Scientist: The target is a helix-turn-helix type 11 domain-containing protein from an uncultured archaeon: MRRSSLDIKKAILTVLKKEGEVSLRELDIKVNTNYKTIREQVKELEFFKQVEIIKHEKSEKTGRPFTSVKLTE

The starting binder is a nanobody: EVQLVESGGGVVQPGGSLRLSCAASGSISSNYLMAWYRQAPGKQRELVALIDSNGRTKSADSVKGRFTISRVNAKDTVYLQMNSLRPEDTALYYCYMLQITKLSLSEYWGQGTLVTVSS

Computed backbone of the complex, before any changes:
């Protein structure tokens, strides 16, 4: 049975509750979907004010920009 | 605990309109998503529309322009206004709530209300 978009939203929220702020790449891996889907679902959750999207200009590890997500306070 | 009670299902002719209601009662958080799902015979259950506790909405492409989800601010009741109904809309319609708190995610389902679109 294919997961609905709401099932994917629930999985995202579960990961964020457990782990706090998570990179979009890590979130994709942990939710076990694809990058297009994870971006779309995170944007919808932001629309519903459930998450905050945070852009970082420089990673401590790679020096490259990345995006992370956390639950809205 | 939360209870969801659907109403408003029935038989209607093609092109007609129907409004479904879902009343939520019990220990309802200030932060939730509510949804309508539907399941036609022999098909998988599908998400029809979403609404949050502040009234923000999204609808599935299959019903966009014909179905509108809404809520009444003073009560935790959501509606599905279904216009331009087609035989393909015949299904058991379920109300769903995802309650979101700091500590937990909780799911609740209603019993379903049957919508039949036929002459």
């Amino acid at each position: 049975m294919r997961r609905s978009s709401l099932d994917i939203k629930k999985a995202i929220l579960t990961v964020l509750k457990k782990e706090g702020e998570v990179s979009l790449r890590e979130l994709d891996i942990k939710v076990n979907t694809n990058y297009k889907t994870i971006r779309e679902q995170v944007k919808e959750l932001e629309f519903f004010k459930q998450v905050e999207i945070i852009k970082h200009e420089k990673s401590e590890k790679t020096g490259r920009p990345f995006t992370s997500v956390k639950l809205t306070e | 605990e939360v209870q969801l009670v659907e109403s408003g299902g029935g038989v209607v002719q093609p092109g007609g309109s129907l409004r479904l209601s879902c009343a939520a009662s019990g220990s309802i958080s200030s932060n939730y998503l509510m949804a309508w799902y539907r399941q036609a015979p022999g098909k998988q259950r599908e998400l029809v529309a979403l609404i949050d506790s502040n009234g923000r909405t999204k609808s599935a492409d299959s019903v966009k322009g014909r179905f509108t989800i809404s809520r009444v601010n003073a009560k935790d009741t959501v509606y599905l206004q279904m216009n331009s109904l087609r035989p393909e809309d015949t299904a058991l319609y379920y109300c769903y709530m995802l309650q979101i708190t700091k500590l937990s995610l909780s799911e609740y389902w209603g019993q379903g209300t049957l919508v039949t679109v036929s002459s």

Where do they meet?

Colleague: Mainly on two helical stretches of the target, one bearing L6, K10, L13 and K17, the other E44, F47 and F48, followed by loop residues K49 and Q50. The binder's CDR3 covers much of the first, its CDR1 and CDR2 meet the second, and its framework reaches target S4 and L6. Numbering is sequential along each chain, not an antibody scheme. Every structure and binding outcome here is computed rather than measured.

Scientist: Does the binder swap L105I sacrifice binding strength?

Colleague: No, predicted strength is about preserved, and the start remains the running best. In CDR3, leucine rests against target K10, L13 and K17. Isoleucine gives up K10 but keeps the others, so a similar hydrophobic side chain seems to serve equally well.

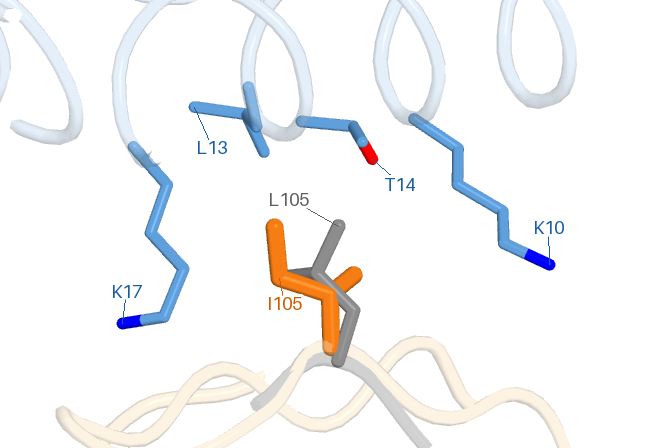
L105I, with the old side chain gray, the new one orange, and target K10, L13, T14 and K17 blue. Only one of the repeated predictions is pictured each time, with dashes for its possible hydrogen bonds; only those that persist from model to model count as bonds in the text.

Scientist: Assuming K58A/L105Y were built, would it beat the running best?

Colleague: Probably not; it is predicted to fall far short. Alanine removes most of the CDR2 side chain lying against target E44, F47 and F48, while tyrosine brings a bulky ring to CDR3. No reliable pose emerges, and either swap could be responsible.

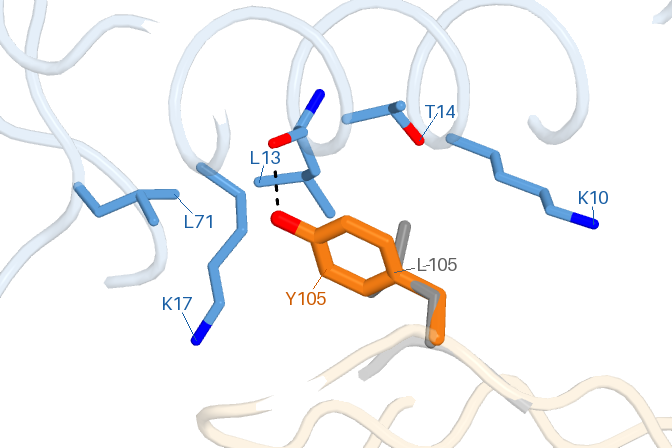
L105Y beside target K10, L13, T14, K17 and L71.

Scientist: With R56E/L98V, is binding tightened or loosened?

Colleague: Greatly loosened, by the look of the prediction. In CDR2, R56 lies along target F47, F48 and K49 and hydrogen-bonds to the F47 backbone. Glutamate is shorter, oppositely charged and cannot donate that bond. In CDR3, L98 only grazes target L6 and K10. That makes R56E the likelier suspect, but the swaps come together and the pose is unresolved.

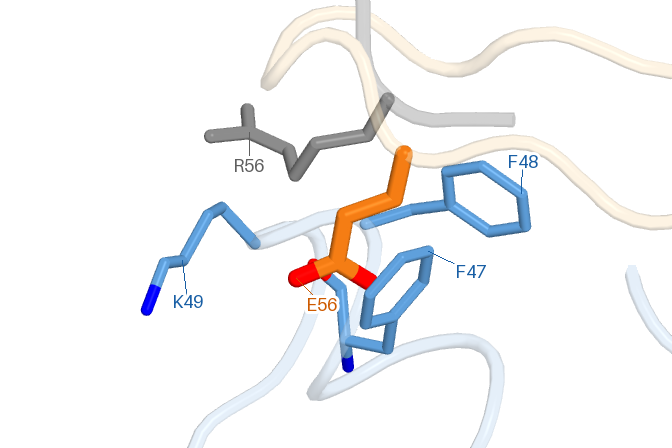
R56E laid onto the earlier design's pose, near target F47, F48 and K49.

Scientist: Does R56K/L98I push affinity up or down?

Colleague: Far down, as modelled. Lysine keeps the positive charge but lacks arginine's flat guanidinium group, and isoleucine moves the branch point at binder position 98. Conservative as both look, this candidate has no dependable placement from which to read new contacts.

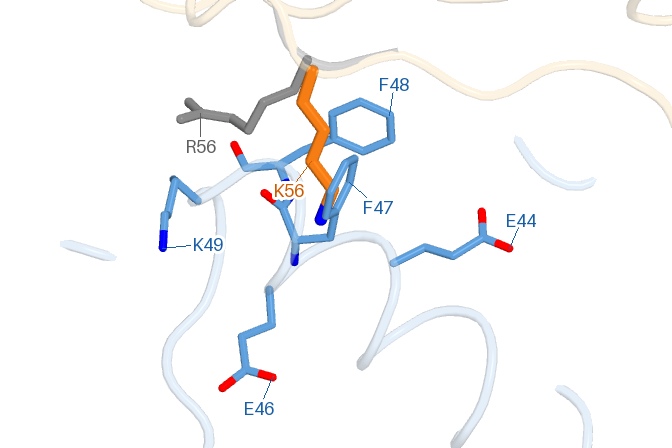
R56K laid onto the earlier design's pose, with target E44, F47, F48 and K49.

Scientist: What is the expected affinity change for K58N?

Colleague: A decrease. Asparagine forms a hydrogen bond to target E44 but loses lysine's packing against E44, F47 and F48. The long hydrocarbon stem and positive tip probably suit this aromatic and acidic patch better than a short amide does.

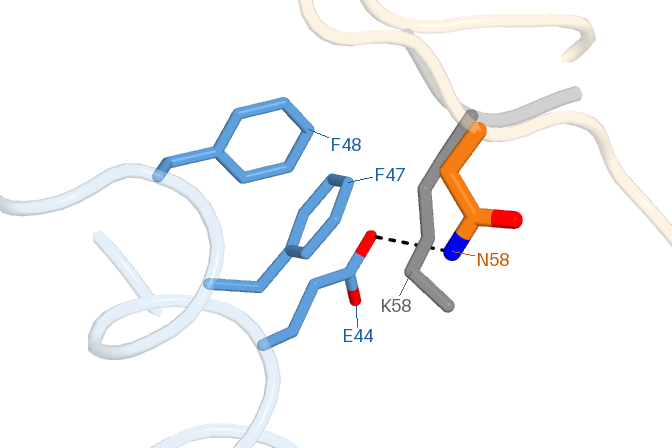
K58N beside target E44, F47 and F48.

Scientist: Does L103G sacrifice binding strength?

Colleague: Yes, predicted strength falls. This CDR3 position only brushes target K17 with either residue, but binder I100 loses its contact with target Q50. Glycine may make the loop more flexible, an indirect effect that the contacts cannot establish.

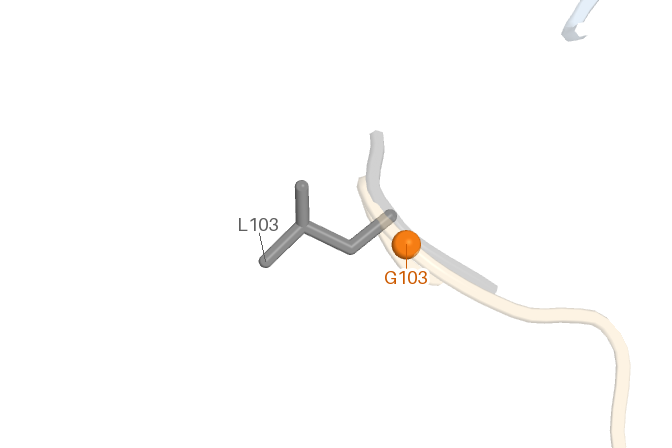
L103G, with no target residue close enough to be drawn.

Scientist: Would a Y96M/S104A candidate beat the running best at binding?

Colleague: Most likely, yes, according to the prediction, and both swaps carry forward. In CDR3, methionine meets target L6 as tyrosine does, and alanine, like serine, hardly reaches target K17. Binder Y37 and L50 actually lose packing against target L6, as does binder E107 against target K10, so the contacts don't explain the gain. Neither swap can be credited alone.

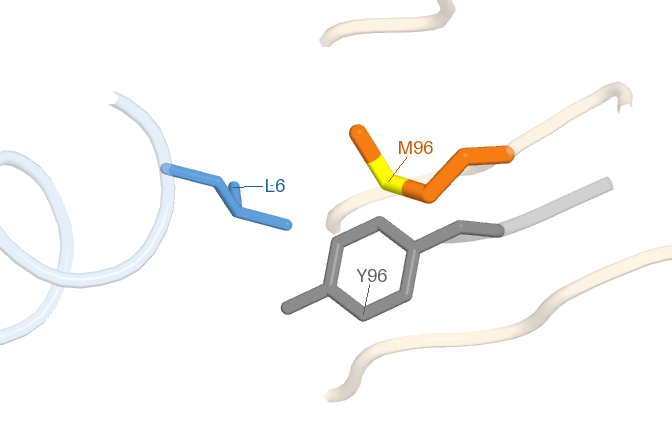
Y96M beside target L6.

Scientist: With L33F added, is binding tightened or loosened?

Colleague: Tightened in the model, making this the running best. Leucine at this CDR1 position touches target F48, whereas phenylalanine spans L6, F48 and Q50. The larger ring seems to bridge the hydrophobic faces of both helices. Binder Y37 gains a hydrogen bond and packing with target S4, and binder L50 regains target L6, although binder K58 and I100 let go of target F47 and Q50, respectively.

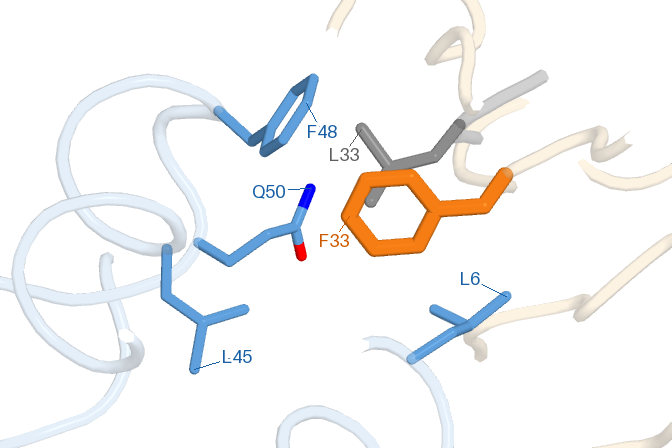
L33F among target L6, L45, F48 and Q50.

Scientist: Which way does T57W/L105W push affinity?

Colleague: Sharply down, the prediction says. In CDR2, position 57 stays at the fringe of target F47 and F48. Binder W105 trades target K10 and K17 for L13. Some contacts appear elsewhere, but binder K58 loses a salt bridge to target E44, and the backbone hydrogen bond to target K17 passes from binder T101 to K102. The added bulk may displace its neighbours.

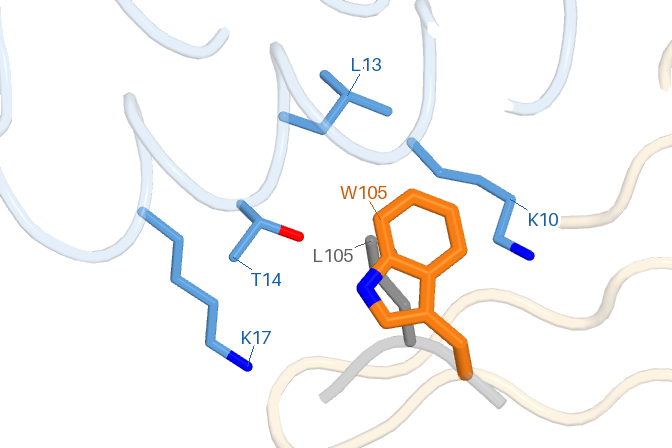
L105W beside target K10, L13, T14 and K17.

Scientist: What affinity change is expected for R56K alone?

Colleague: A large decrease. Lysine still lies against target F47 and F48 but loses K49, and binder L50 loses contact with target K9. With the swap isolated, positive charge is evidently not enough; arginine's reach and flat tip probably matter.

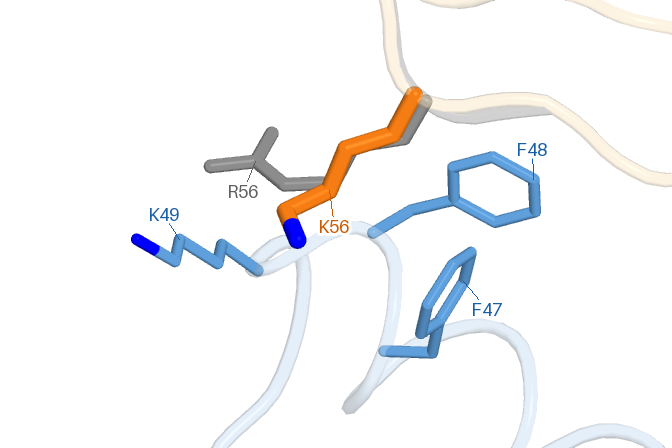
R56K beside target F47, F48 and K49.

Scientist: Does L98I alone sacrifice binding strength?

Colleague: Yes, computed strength drops. Isoleucine keeps leucine's contact with target K10 and adds L6, which binder L47 now also reaches. Those gains don't account for the decline, though branching next to the backbone might suit CDR3 poorly here.

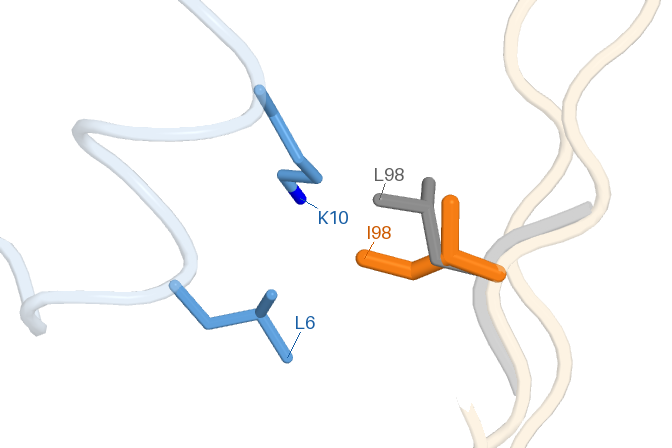
L98I beside target L6 and K10.

Scientist: If F33Y were built, would it outdo the running best?

Colleague: Probably not; its predicted binding is far weaker. Phenylalanine sits among target L6, F48 and Q50, while tyrosine hydrogen-bonds to E44 and meets F47 and F48, with the binder in a different pose. The hydroxyl may be hard to accommodate in the original, largely hydrophobic spot.

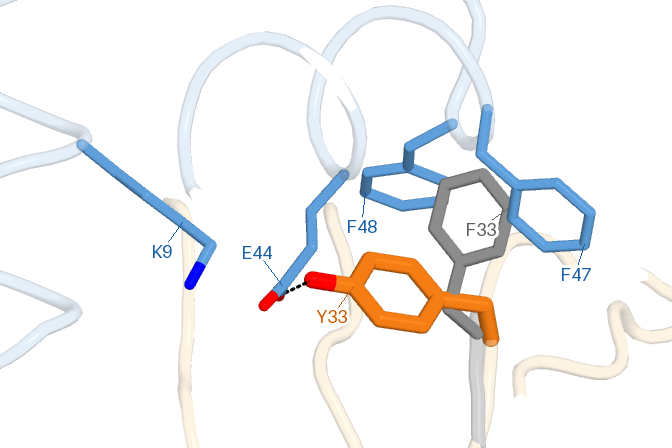
F33Y with the old binder laid onto the new pose, near target K9, E44, F47 and F48.

Scientist: Does D52S/R56Y tighten or loosen binding?

Colleague: It is predicted to loosen it greatly. In the running best, both CDR2 residues lean on target F48, and R56 also covers target F47 and K49. The candidate finds no trustworthy pose, so an aromatic ring doesn't appear to replace arginine, at least alongside D52S.

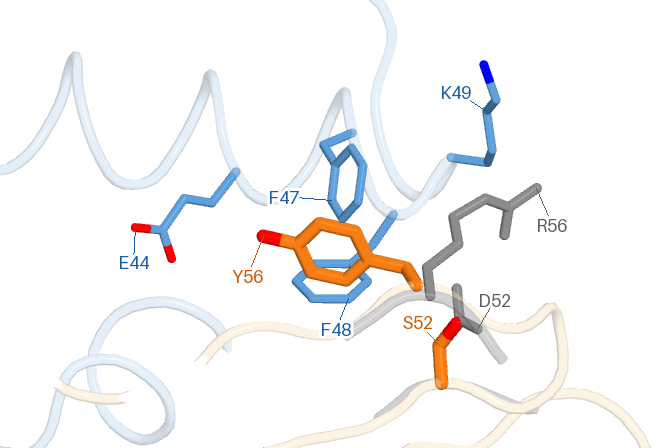
D52S/R56Y laid onto the earlier design's pose, near target E44, F47, F48 and K49.

Scientist: In your view, does D52N/T57V move affinity up or down?

Colleague: Down, as computed. Binder N52 keeps the contact with target F48, and V57 stays peripheral. Binder F33 gains target L45, while binder R56 gains a hydrogen bond to the target F47 backbone but sits close to the positive K49. Repulsion there, with D52's negative charge gone, might outweigh the gains, though the swaps aren't separated.

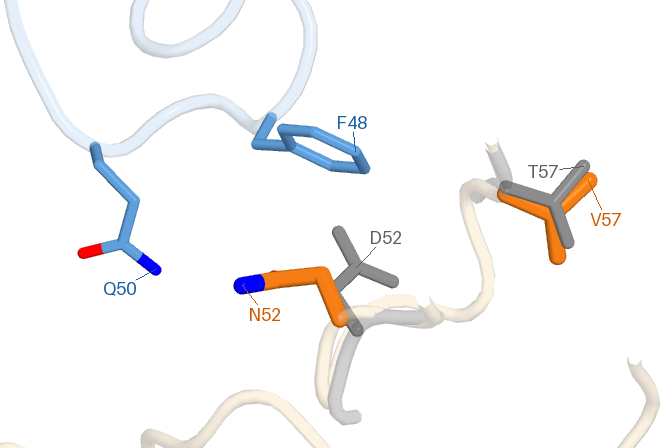
D52N/T57V with target F48 and Q50.

Scientist: What is the expected affinity change for L50H?

Colleague: A large decrease. This CDR2 leucine nestles against target L6, K9 and F48. Histidine retains L6 and F48 but loses K9, while binder L47 picks up target L6. A polar ring is plausibly a poor match between those hydrophobic side chains.

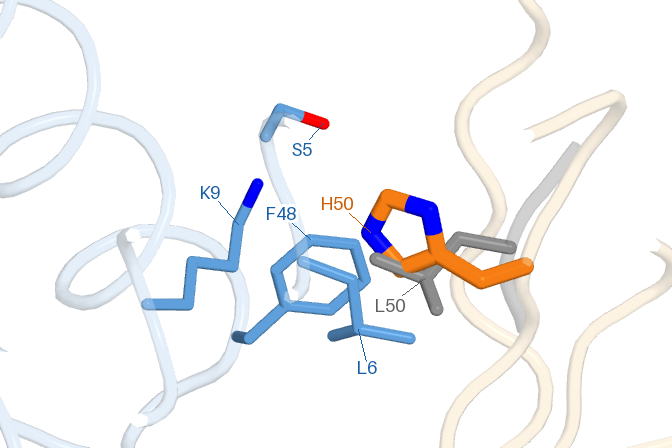
L50H among target S5, L6, K9 and F48.

Scientist: Does M96Y/L105I sacrifice binding strength?

Colleague: No, predicted strength improves, and this becomes the running best. The restored Y96 still meets target L6. Binder position 105 shifts from target K10 and K17 to L13, T14 and K17. Binder I100 gains target L13 and binder L47 gains target L6, though binder L50 loses target L6 and K9. CDR3 may fit the helix better, but L105I alone only matches the starting design, so the credit stays with the pair in this background.

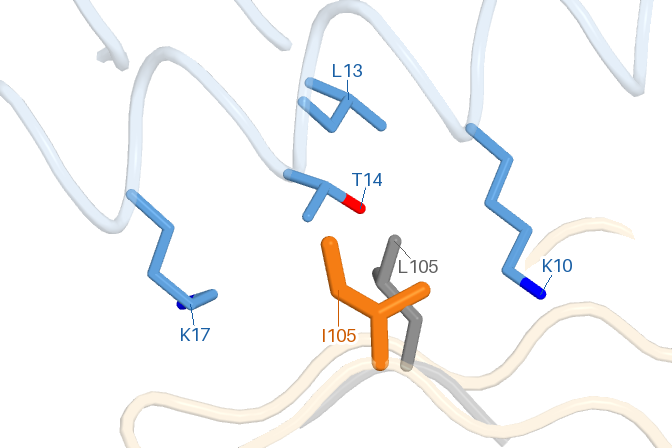
L105I beside target K10, L13, T14 and K17.

Scientist: Assuming L50P were built, would it beat that running best?

Colleague: Probably not; it is expected to fall far short. Leucine rests on target F48, and with proline the binder cannot be placed with confidence. Proline lacks a backbone NH and restricts the chain, so it could distort the strand leading into CDR2.

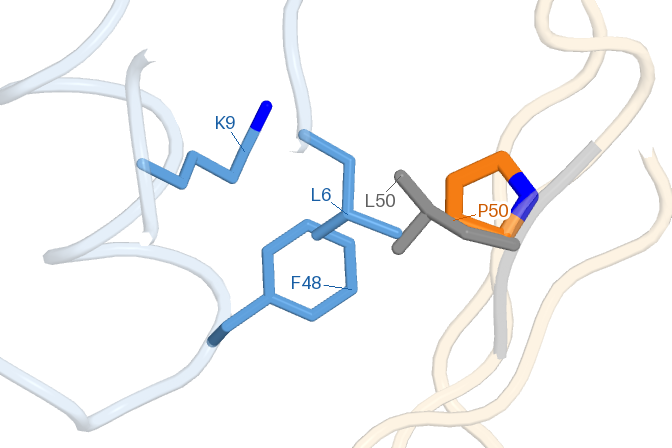
L50P laid onto the earlier design's pose, near target L6, K9 and F48.

Scientist: With L50W, is binding tightened or loosened?

Colleague: Much loosened, going by the prediction. No convincing pose shows what replaces leucine's contact with target F48. Tryptophan may simply be too large, suggesting that shape matters here as well as hydrophobicity.

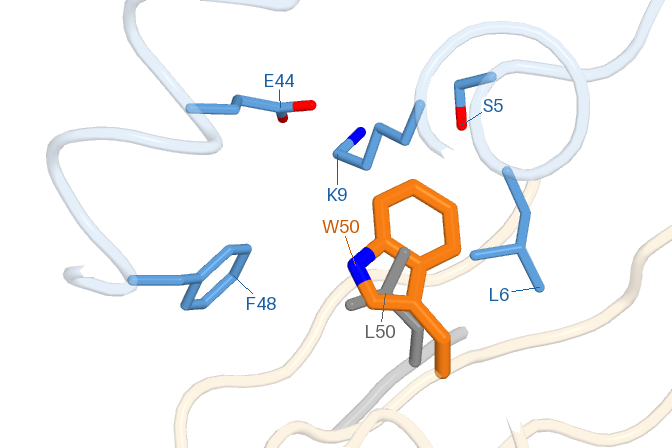
L50W with target S5, L6, K9, E44 and F48.

Scientist: Does N31T/R56N push affinity up or down?

Colleague: Far down, in the model. In CDR1, threonine loses asparagine's hydrogen bond to target Q50, and binder N56 keeps target F47 and F48 but loses K49. Binder Q44 gains a contact with target M1. Both swaps give up a hold on the same target loop, and either could drive the loss.

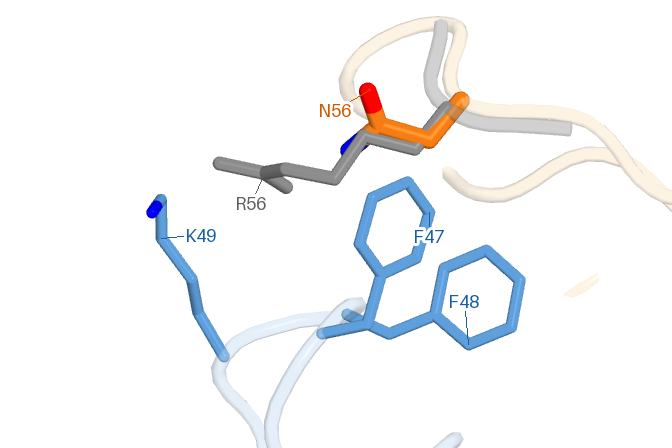
R56N beside target F47, F48 and K49.

Scientist: Which design is best overall?

Colleague: L33F/S104A/L105I, which has a confidently modelled interface and is predicted to bind far better than the start: EVQLVESGGGVVQPGGSLRLSCAASGSISSNYFMAWYRQAPGKQRELVALIDSNGRTKSADSVKGRFTISRVNAKDTVYLQMNSLRPEDTALYYCYMLQITKLAISEYWGQGTLVTVSS

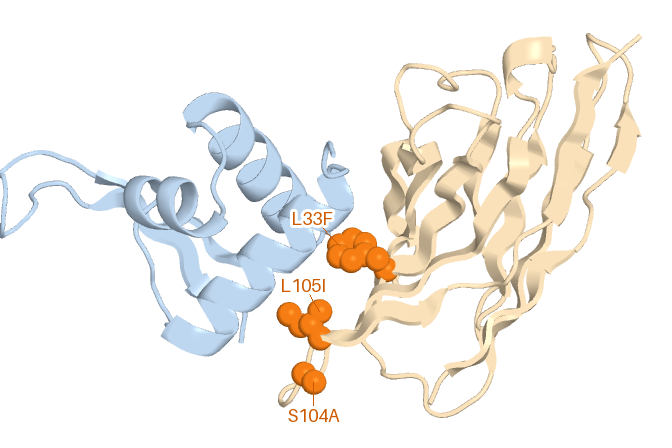
The final complex, with the target pale blue, the binder pale orange and the L33F/S104A/L105I side chains as orange spheres.

Scientist: So what does this target want from a binder?

Colleague: The predictions favor well-fitted hydrophobic cover for target L6 and F48: phenylalanine at binder position 33, supported by L47, L50 and Y96. Along target K10, L13, T14 and K17, they favor aliphatic side chains, namely binder L98, I100 and I105, with the backbone of binder T101 and K102 hydrogen-bonding to target K17.

Around that core, they favor binder R56 across target F47, F48 and K49, with binder D52 also against F48. Binder K58 and E107 form salt bridges to target E44 and K10, and binder N31 and Y37 hydrogen-bond to target Q50 and S4.

On the binder, they argue against replacing R56, even with lysine, and against tyrosine at 33, histidine, proline or tryptophan at 50, a shortened K58, isoleucine at 98 and glycine at 103. Large aromatics at 105 also look unpromising, though they appear only in paired swaps. Extra contacts alone don't guarantee better predicted binding.